The starting design is a nanobody (VHH) that does not yet sit anywhere convincingly: its modelled position on the target is too uncertain to read contacts from. The target is an outer membrane beta-barrel domain-containing protein from Bergeyella zoohelcum, possibly just one domain of it.

Target sequence: MKKFLFASAFALLGTVTMNAQKLGVTGGLAHLGATAKLGNEKATNSATGGYIGLLAELPLGAKVKFVPGVNYIFVENSGGVQVPLIFKFNVAEGLNLQAGPQFLFDSGEVPEQFKNYYNKTNIAIAIGAGYDINDNFFIDARYGIQVNNHLKNIPSIANASVRVNTLNVGVGYKF

Starting nanobody: EVQLVESGGGLVQAGGSLRLSCVASGISDDRPWMAWYRQPPGNERDWVATILHDFTFYADSVKGRFTVSRDNAKNTLYLQMNSLEPEDTATYYCWDFLEEIWGQGTLVTVSS

Predicted structure:
Amino acid sequence: MKKFLFASAFALLGTVTMNAQKLGVTGGLAHLGATAKLGNEKATNSATGGYIGLLAELPLGAKVKFVPGVNYIFVENSGGVQVPLIFKFNVAEGLNLQAGPQFLFDSGEVPEQFKNYYNKTNIAIAIGAGYDINDNFFIDARYGIQVNNHLKNIPSIANASVRVNTLNVGVGYKF
Amino acid sequence: EVQLVESGGGLVQAGGSLRLSCVASGISDDRPWMAWYRQPPGNERDWVATILHDFTFYADSVKGRFTVSRDNAKNTLYLQMNSLEPEDTATYYCWDFLEEIWGQGTLVTVSS
């Protein structure tokens, strides 16, 4: 029911802006970069996979669009749902700058004894740019910077944090 | 009750290799956050290496020579020690950050 309510909210937004609304599909490469800090020590890991998703472009003004979307991220037989809520700012012919909140929901299972130590929700600020090749095709690059710690309820003496940042580079088609 | 049991210590000549094991008993679940420490004779316990999920961290004195790894199916933490030096002589302990427990230790002696 909660997932259905979120999908219904997107559909309702689409219908409210029907005259200028565009629906689209997108896909490309997703790169997940994780940084762990322990005291003064730092380590990084990364993984690259793909994404496929849906989006809606909702005009807010002459040069500003609100672009909510839902992307499925797949990496190494795992998956997550990414929900970008992007504002596109048209700055030149075909060229836009992008910013907005972005959420990533991990669909993987966590062993029961450890579930209290992981955030299942990655809350990020995304920034990026895109280019409309024509009225239908576009390319995007978007980088999400996680703002909440991926670990929770950690003993304070550990002084540890994990941040998972994302890079989406892809193409799309607007109907 | 969770217990950590180290094994694999022994006598080895300088330049040799040794692999330590630390088995988490009393549970069947993964231990995502563990570390190796060592206590040289007559000295305080020093940090050696930490594993946090898929991240590894090493003390400068062992970087490039030691490798920490984990086998979640066996609930076992490993420390692969290569290019051993007499200064590596110590009792090695594993540590679980979440339970805040130590193992009993395993002695490593490196002769010249």

All structures and effects on binding here are computed, not measured. Residues are numbered sequentially along each chain, rather than by an antibody scheme. Every swap is in the binder, and each design is built on and compared with the current lead, initially the starting nanobody.

The first design combines L52F and D54G in CDR2 with L98I in CDR3. In their presence, predicted binding appears diminished. The swaps add an aromatic ring, remove a charge and move a side-chain branch, but neither version has a reliable pose, so contacts cannot explain the drop.

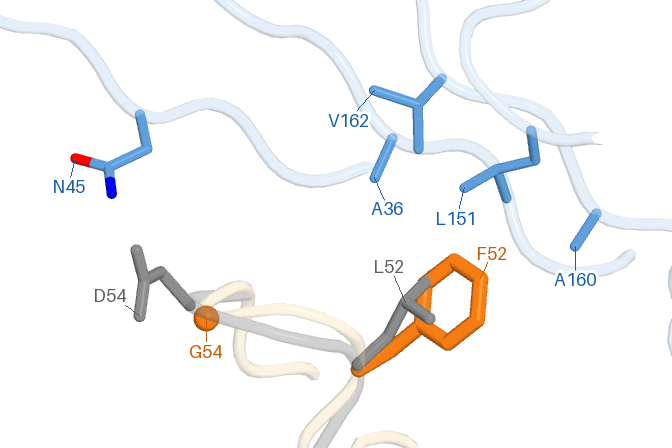
L52F and D54G near target A36, N45, L151, A160 and V162, with old side chains in gray, new ones in orange and target residues in blue. Each close-up shows one of several predicted models, with close polar atoms joined by dashes; the text goes by what most predictions agree on, which may be fewer bonds.

Benchmarked against the starting nanobody, L52F alone ranks lower for predicted binding. The placement remains uncertain. Phenylalanine is bulkier and more rigid than leucine and may fit less easily, though no contact confirms this.

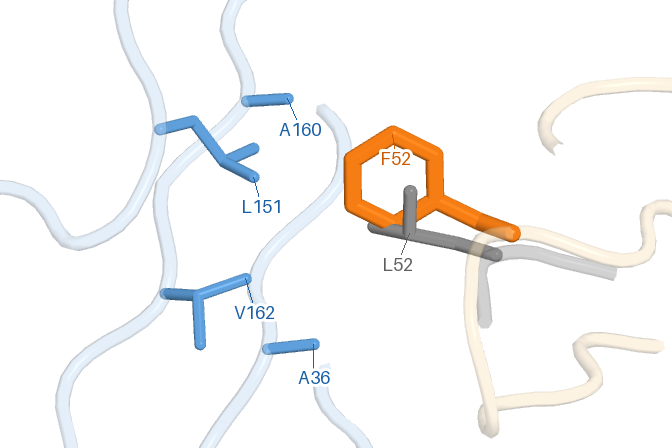
L52F with target A36, L151, A160 and V162.

With D29R in CDR1 and F57W in CDR2, the modelled complex seems more loosely bound. One swap reverses a charge and the other enlarges a ring. Again there is no settled interface to show which matters.

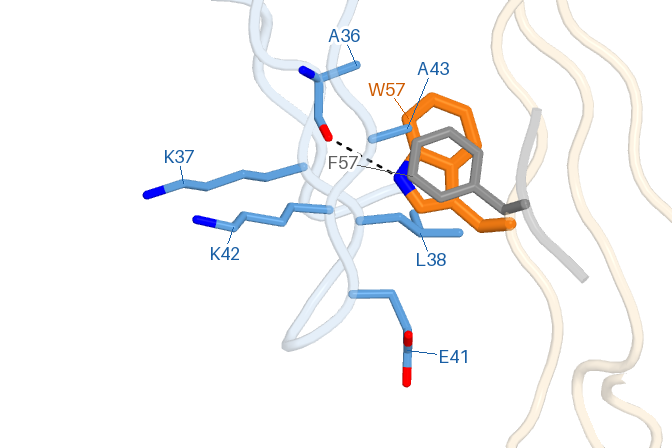
F57W with target A36, K37, L38, E41, K42 and A43.

With F97Y in CDR3, the binder is predicted to bind better, and this design becomes the current lead. A credible pose emerges, in which Y97 rests against target S156 and I157 and makes a backbone hydrogen bond with S156. Tyrosine keeps the ring and adds a hydroxyl, which may suit a partly polar spot, although the bond need not involve that hydroxyl.

We can now read the rest of the interface. Binder P32, W33 and L98 gather around target F114, in a patch that also includes the aromatic Y117 and Y118. Binder F57 lies on a second surface, formed by the target's strands.

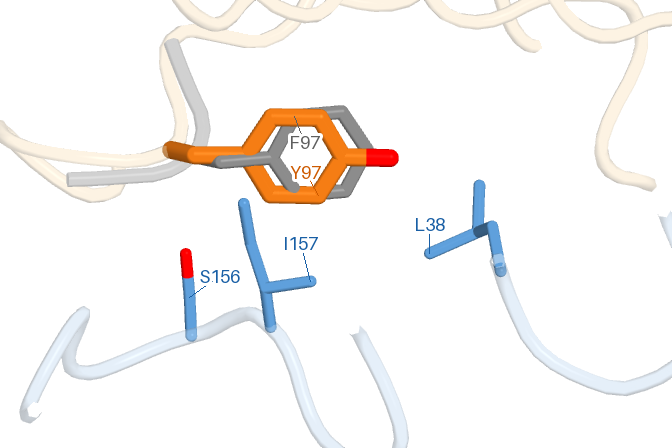
F97Y with target L38, S156 and I157.

Pairing P32L in CDR1 with Y97K makes predicted binding much weaker. Previously P32 touched target F114 and Y97 lay against S156 and I157; now the pose is unreliable. Trading a ring for a flexible, charged lysine beside isoleucine is a plausible cause, but the two swaps cannot be separated.

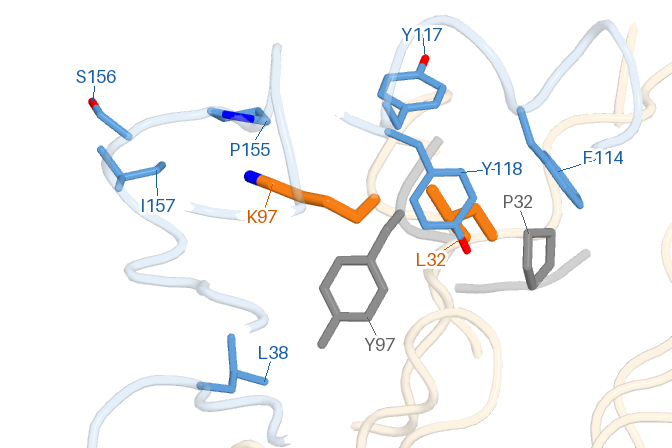
Y97K and P32L with target L38, F114, Y117, Y118, P155, S156 and I157.

In the presence of R31L, P32R and F57L, modelled binding appears sharply diminished, and the binder has no definite placement. R31 had no consistent partner, whereas P32 met target F114 and F57 spread across target A36, K37, L38, E41, K42 and A43. A flat ring can cover both small residues and the hydrocarbon stems of charged ones, and leucine may cover less. A charge brought next to F114 could also be costly.

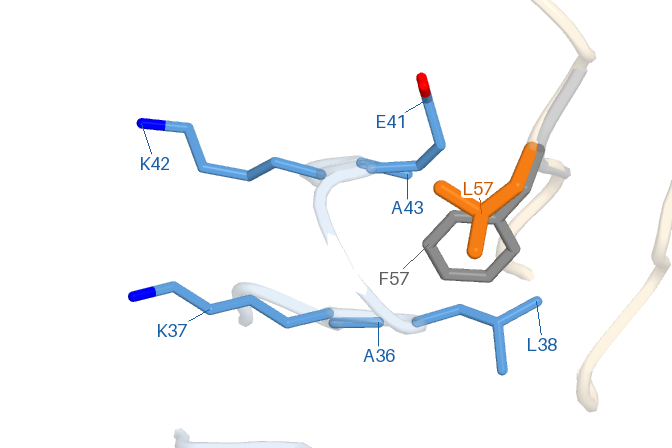
F57L laid onto the earlier design's pose, with target A36, K37, L38, E41, K42 and A43.

Against the current lead, W33L in CDR1 ranks about equally for predicted binding, and it is not kept. W33 nestled among target F114, Y117, Y118 and I154 and hydrogen-bonded to Y118, while L33 only grazes target L38, I154 and A158.

The binder shifts, however. Its P32 reaches target Y117, its L52 meets L151, and its H53 hydrogen-bonds to Y118. Binder D60 also leaves the like-charged target E41, while Y97 loses its bond with S156 and its contact with I157. These gains and losses seem to cancel, so even a residue with extensive contacts can be replaceable.

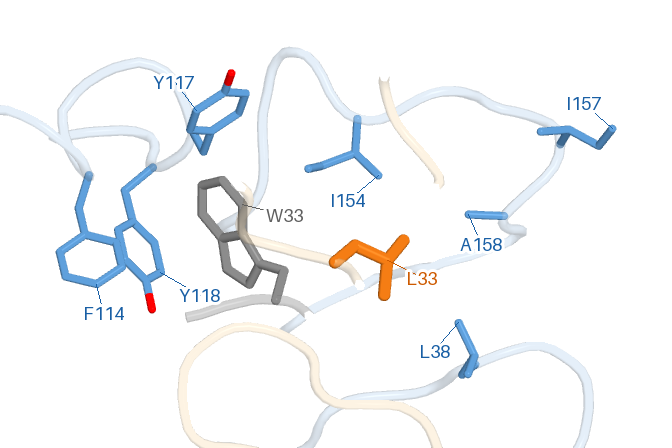
W33L with target L38, F114, Y117, Y118, I154, I157 and A158.

With D54E and T56V in CDR2 and E100I in CDR3, the predicted complex seems far more loosely bound. D54 and T56 only brushed target N45 and A43, respectively, and E100 lay against target S156. Two polar side chains become hydrophobic, which may suit these edges poorly, but the pose is now uncertain and the light earlier contacts do not explain so large a fall.

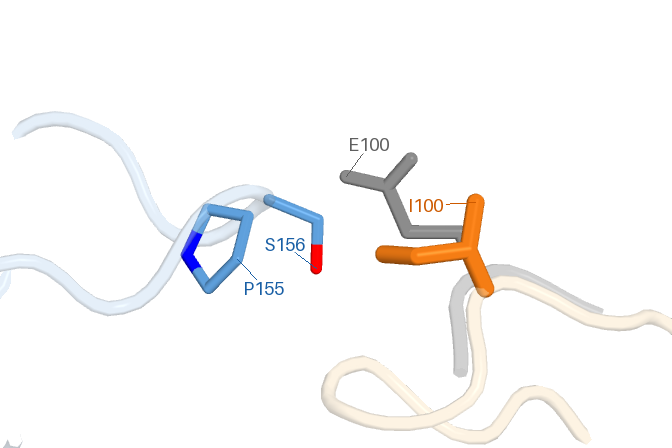
E100I laid onto the earlier design's pose, with target P155 and S156.

With Y97L in place, the binder is expected to bind worse. The pose that held Y97 against target S156 and I157 is no longer dependable. Since phenylalanine also trails tyrosine here, hydrophobicity alone seems insufficient, and the ring and hydroxyl together appear preferred.

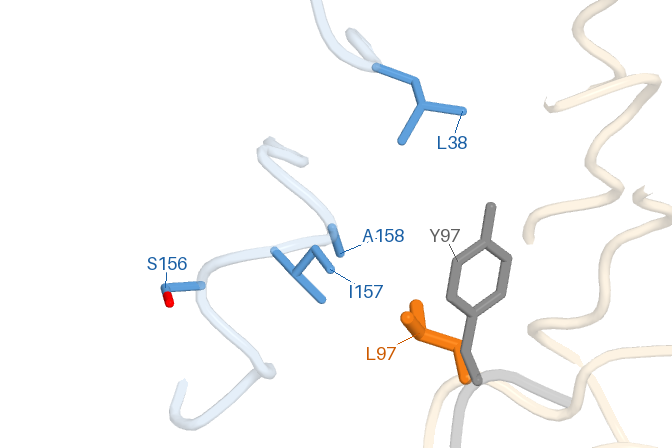
Y97L with target L38, S156, I157 and A158.

Combining T50D and Y58L in CDR2 makes computed binding much weaker and leaves the placement unresolved. T50 sat against target L38, while Y58 made only glancing contact with target E41. Pressing a carboxylate against leucine would cost it water without offering a polar partner. That makes T50D a reasonable suspect, though Y58L may contribute.

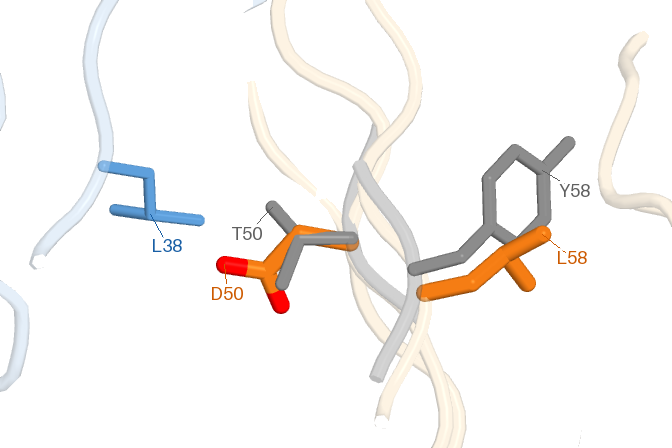
T50D and Y58L with target L38.

In the presence of D54N, predicted binding appears essentially unaffected, so the current lead stays. Both side chains just skim target N45. Removing the charge while keeping the shape changes little, suggesting that this charge does little work.

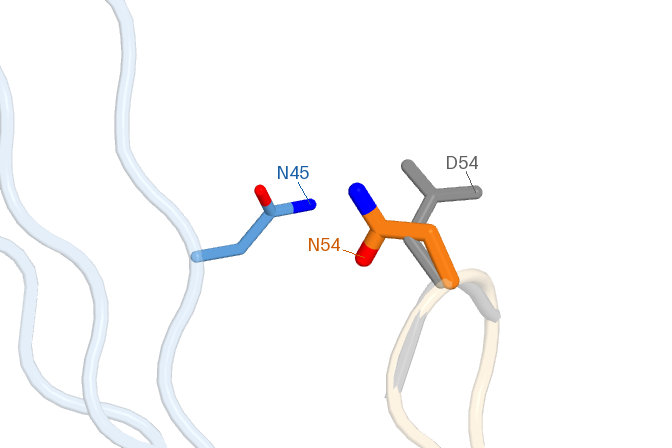
D54N with target N45.

Benchmarked against the current lead, the design with P32D, L98Q and E100D ranks far lower for predicted binding, with no trustworthy pose. P32 had leaned on target F114, L98 on F114 and Y117, and E100 on S156. The first two swaps offer polar groups to an aromatic surface, a likely mismatch, while the third shortens the side chain. Their individual shares are unknown.

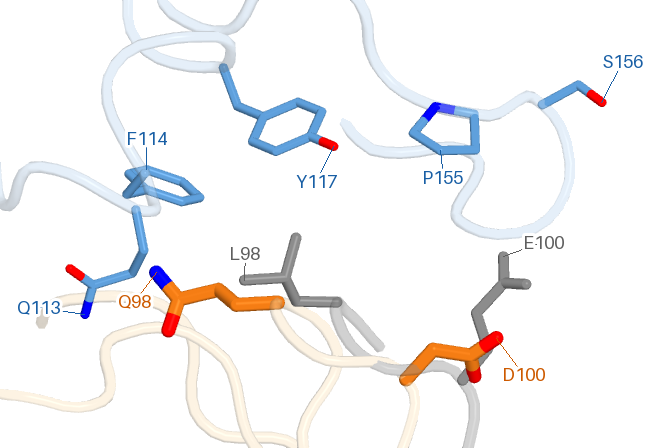
L98Q and E100D with target Q113, F114, Y117, P155 and S156.

With Y58F, the modelled complex seems about as tightly bound, and the swap is not carried forward. Either ring makes only marginal contact with target E41, so the hydroxyl looks dispensable here, unlike at binder position 97.

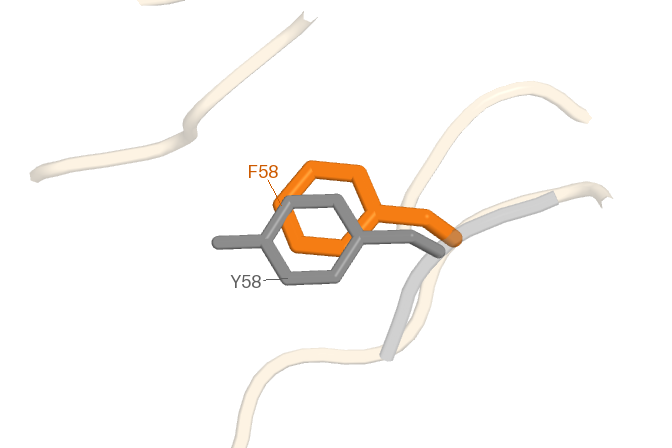
Y58F, with no target residue close enough to be drawn.

With P32F, W33L and L98W together, the binder is predicted to bind far better, and this design becomes the current lead. Where P32 touched only target F114, F32 fits among F114, Y117, Y118, L151 and I154, taking over much of the surface W33 used to cover. L33 lightly touches target L38, I154 and A158. W98 lies against target Y117 and P155, whereas L98 met F114 and Y117.

The pose shifts too, bringing binder D30 to target Q113, L52 to L151 and H53 to F114. Binder D60 moves away from target E41, Y97 gives up its bond with S156, and E100 leaves that serine. Because W33L alone was neutral, the gain probably involves one or both new rings, which suit aromatic and proline surfaces. The smaller L33 may make room for them.

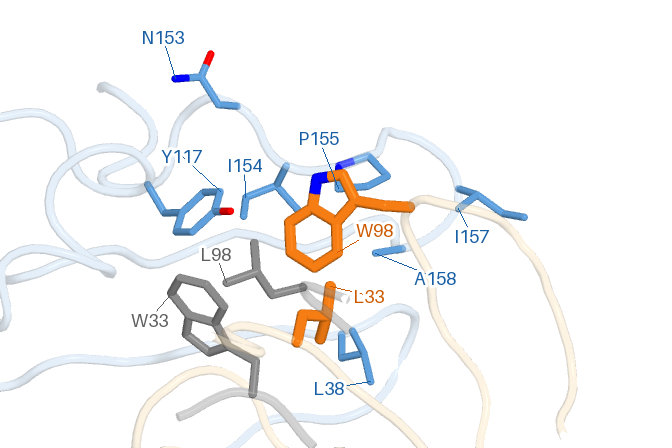
W33L and L98W with target L38, Y117, N153, I154, P155, I157 and A158.

Adding L52M and H53G in CDR2 makes predicted binding stronger, giving a new current lead. M52 keeps leucine's contact with target L151 and also reaches A160. Its flexible, unbranched chain may fit where the phenylalanine tried in the starting nanobody did not. H53 had lain against target F114 and Y118 and hydrogen-bonded to Y118, while G53 scarcely meets either. Elsewhere, binder D29 gains a backbone hydrogen bond with target Y117. Removing histidine may let the loops settle, but neither swap can be credited alone.

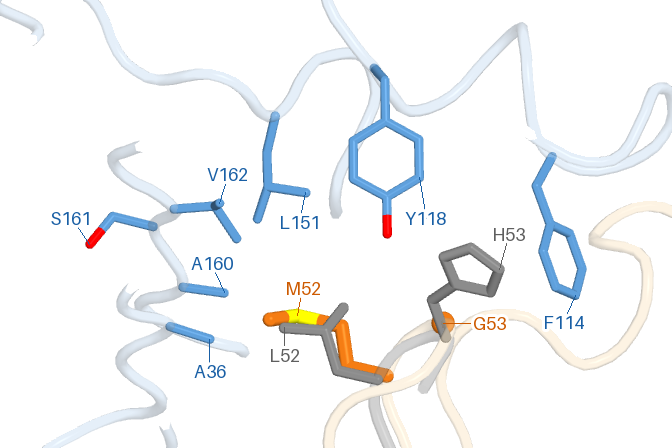
L52M and H53G with target A36, F114, Y118, L151, A160, S161 and V162.

This last design is the best overall. It carries P32F, W33L, L52M, H53G, F97Y and L98W, has a confidently modelled interface, and is predicted to bind far better than the start.

Final nanobody: EVQLVESGGGLVQAGGSLRLSCVASGISDDRFLMAWYRQPPGNERDWVATIMGDFTFYADSVKGRFTVSRDNAKNTLYLQMNSLEPEDTATYYCWDYWEEIWGQGTLVTVSS

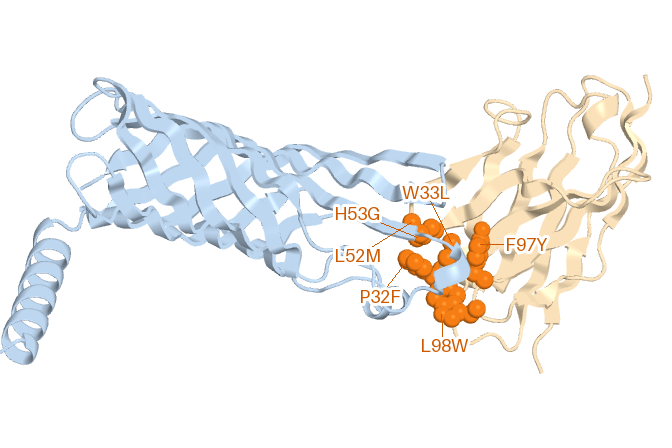
The whole final complex, with the target in pale blue, the binder in pale orange and side chains that differ from the start as orange spheres.

The predictions favor a binder that covers two surfaces of this target, largely with aromatic side chains. On the helix-and-loop surface, they favor phenylalanine at binder 32 among target F114, Y117, Y118, L151 and I154, tryptophan at 98 against Y117, I154 and P155, and tyrosine at 97 against I157 and A158. Leucine at 33, flexible methionine at 52 and glycine at 53 accompany these rings, with binder D29, D30, R70 and E100 adding further contacts.

On the strand surface, the best model retains binder F55 over target A34, A36, A43, T44 and N45, and F57 beside it. Binder T50 meets target L38, and framework W47 meets E41. Binder positions 54 and 58 tolerate the conservative swaps N and F, respectively.

The clearest things to avoid are leucine or phenylalanine at 97 and, at least in the starting background, phenylalanine at 52. More tentatively, since the evidence comes from combined swaps, the predictions disfavor charged or polar replacements at 32, 50 and 98, lysine at 97, and loss of the ring at 57.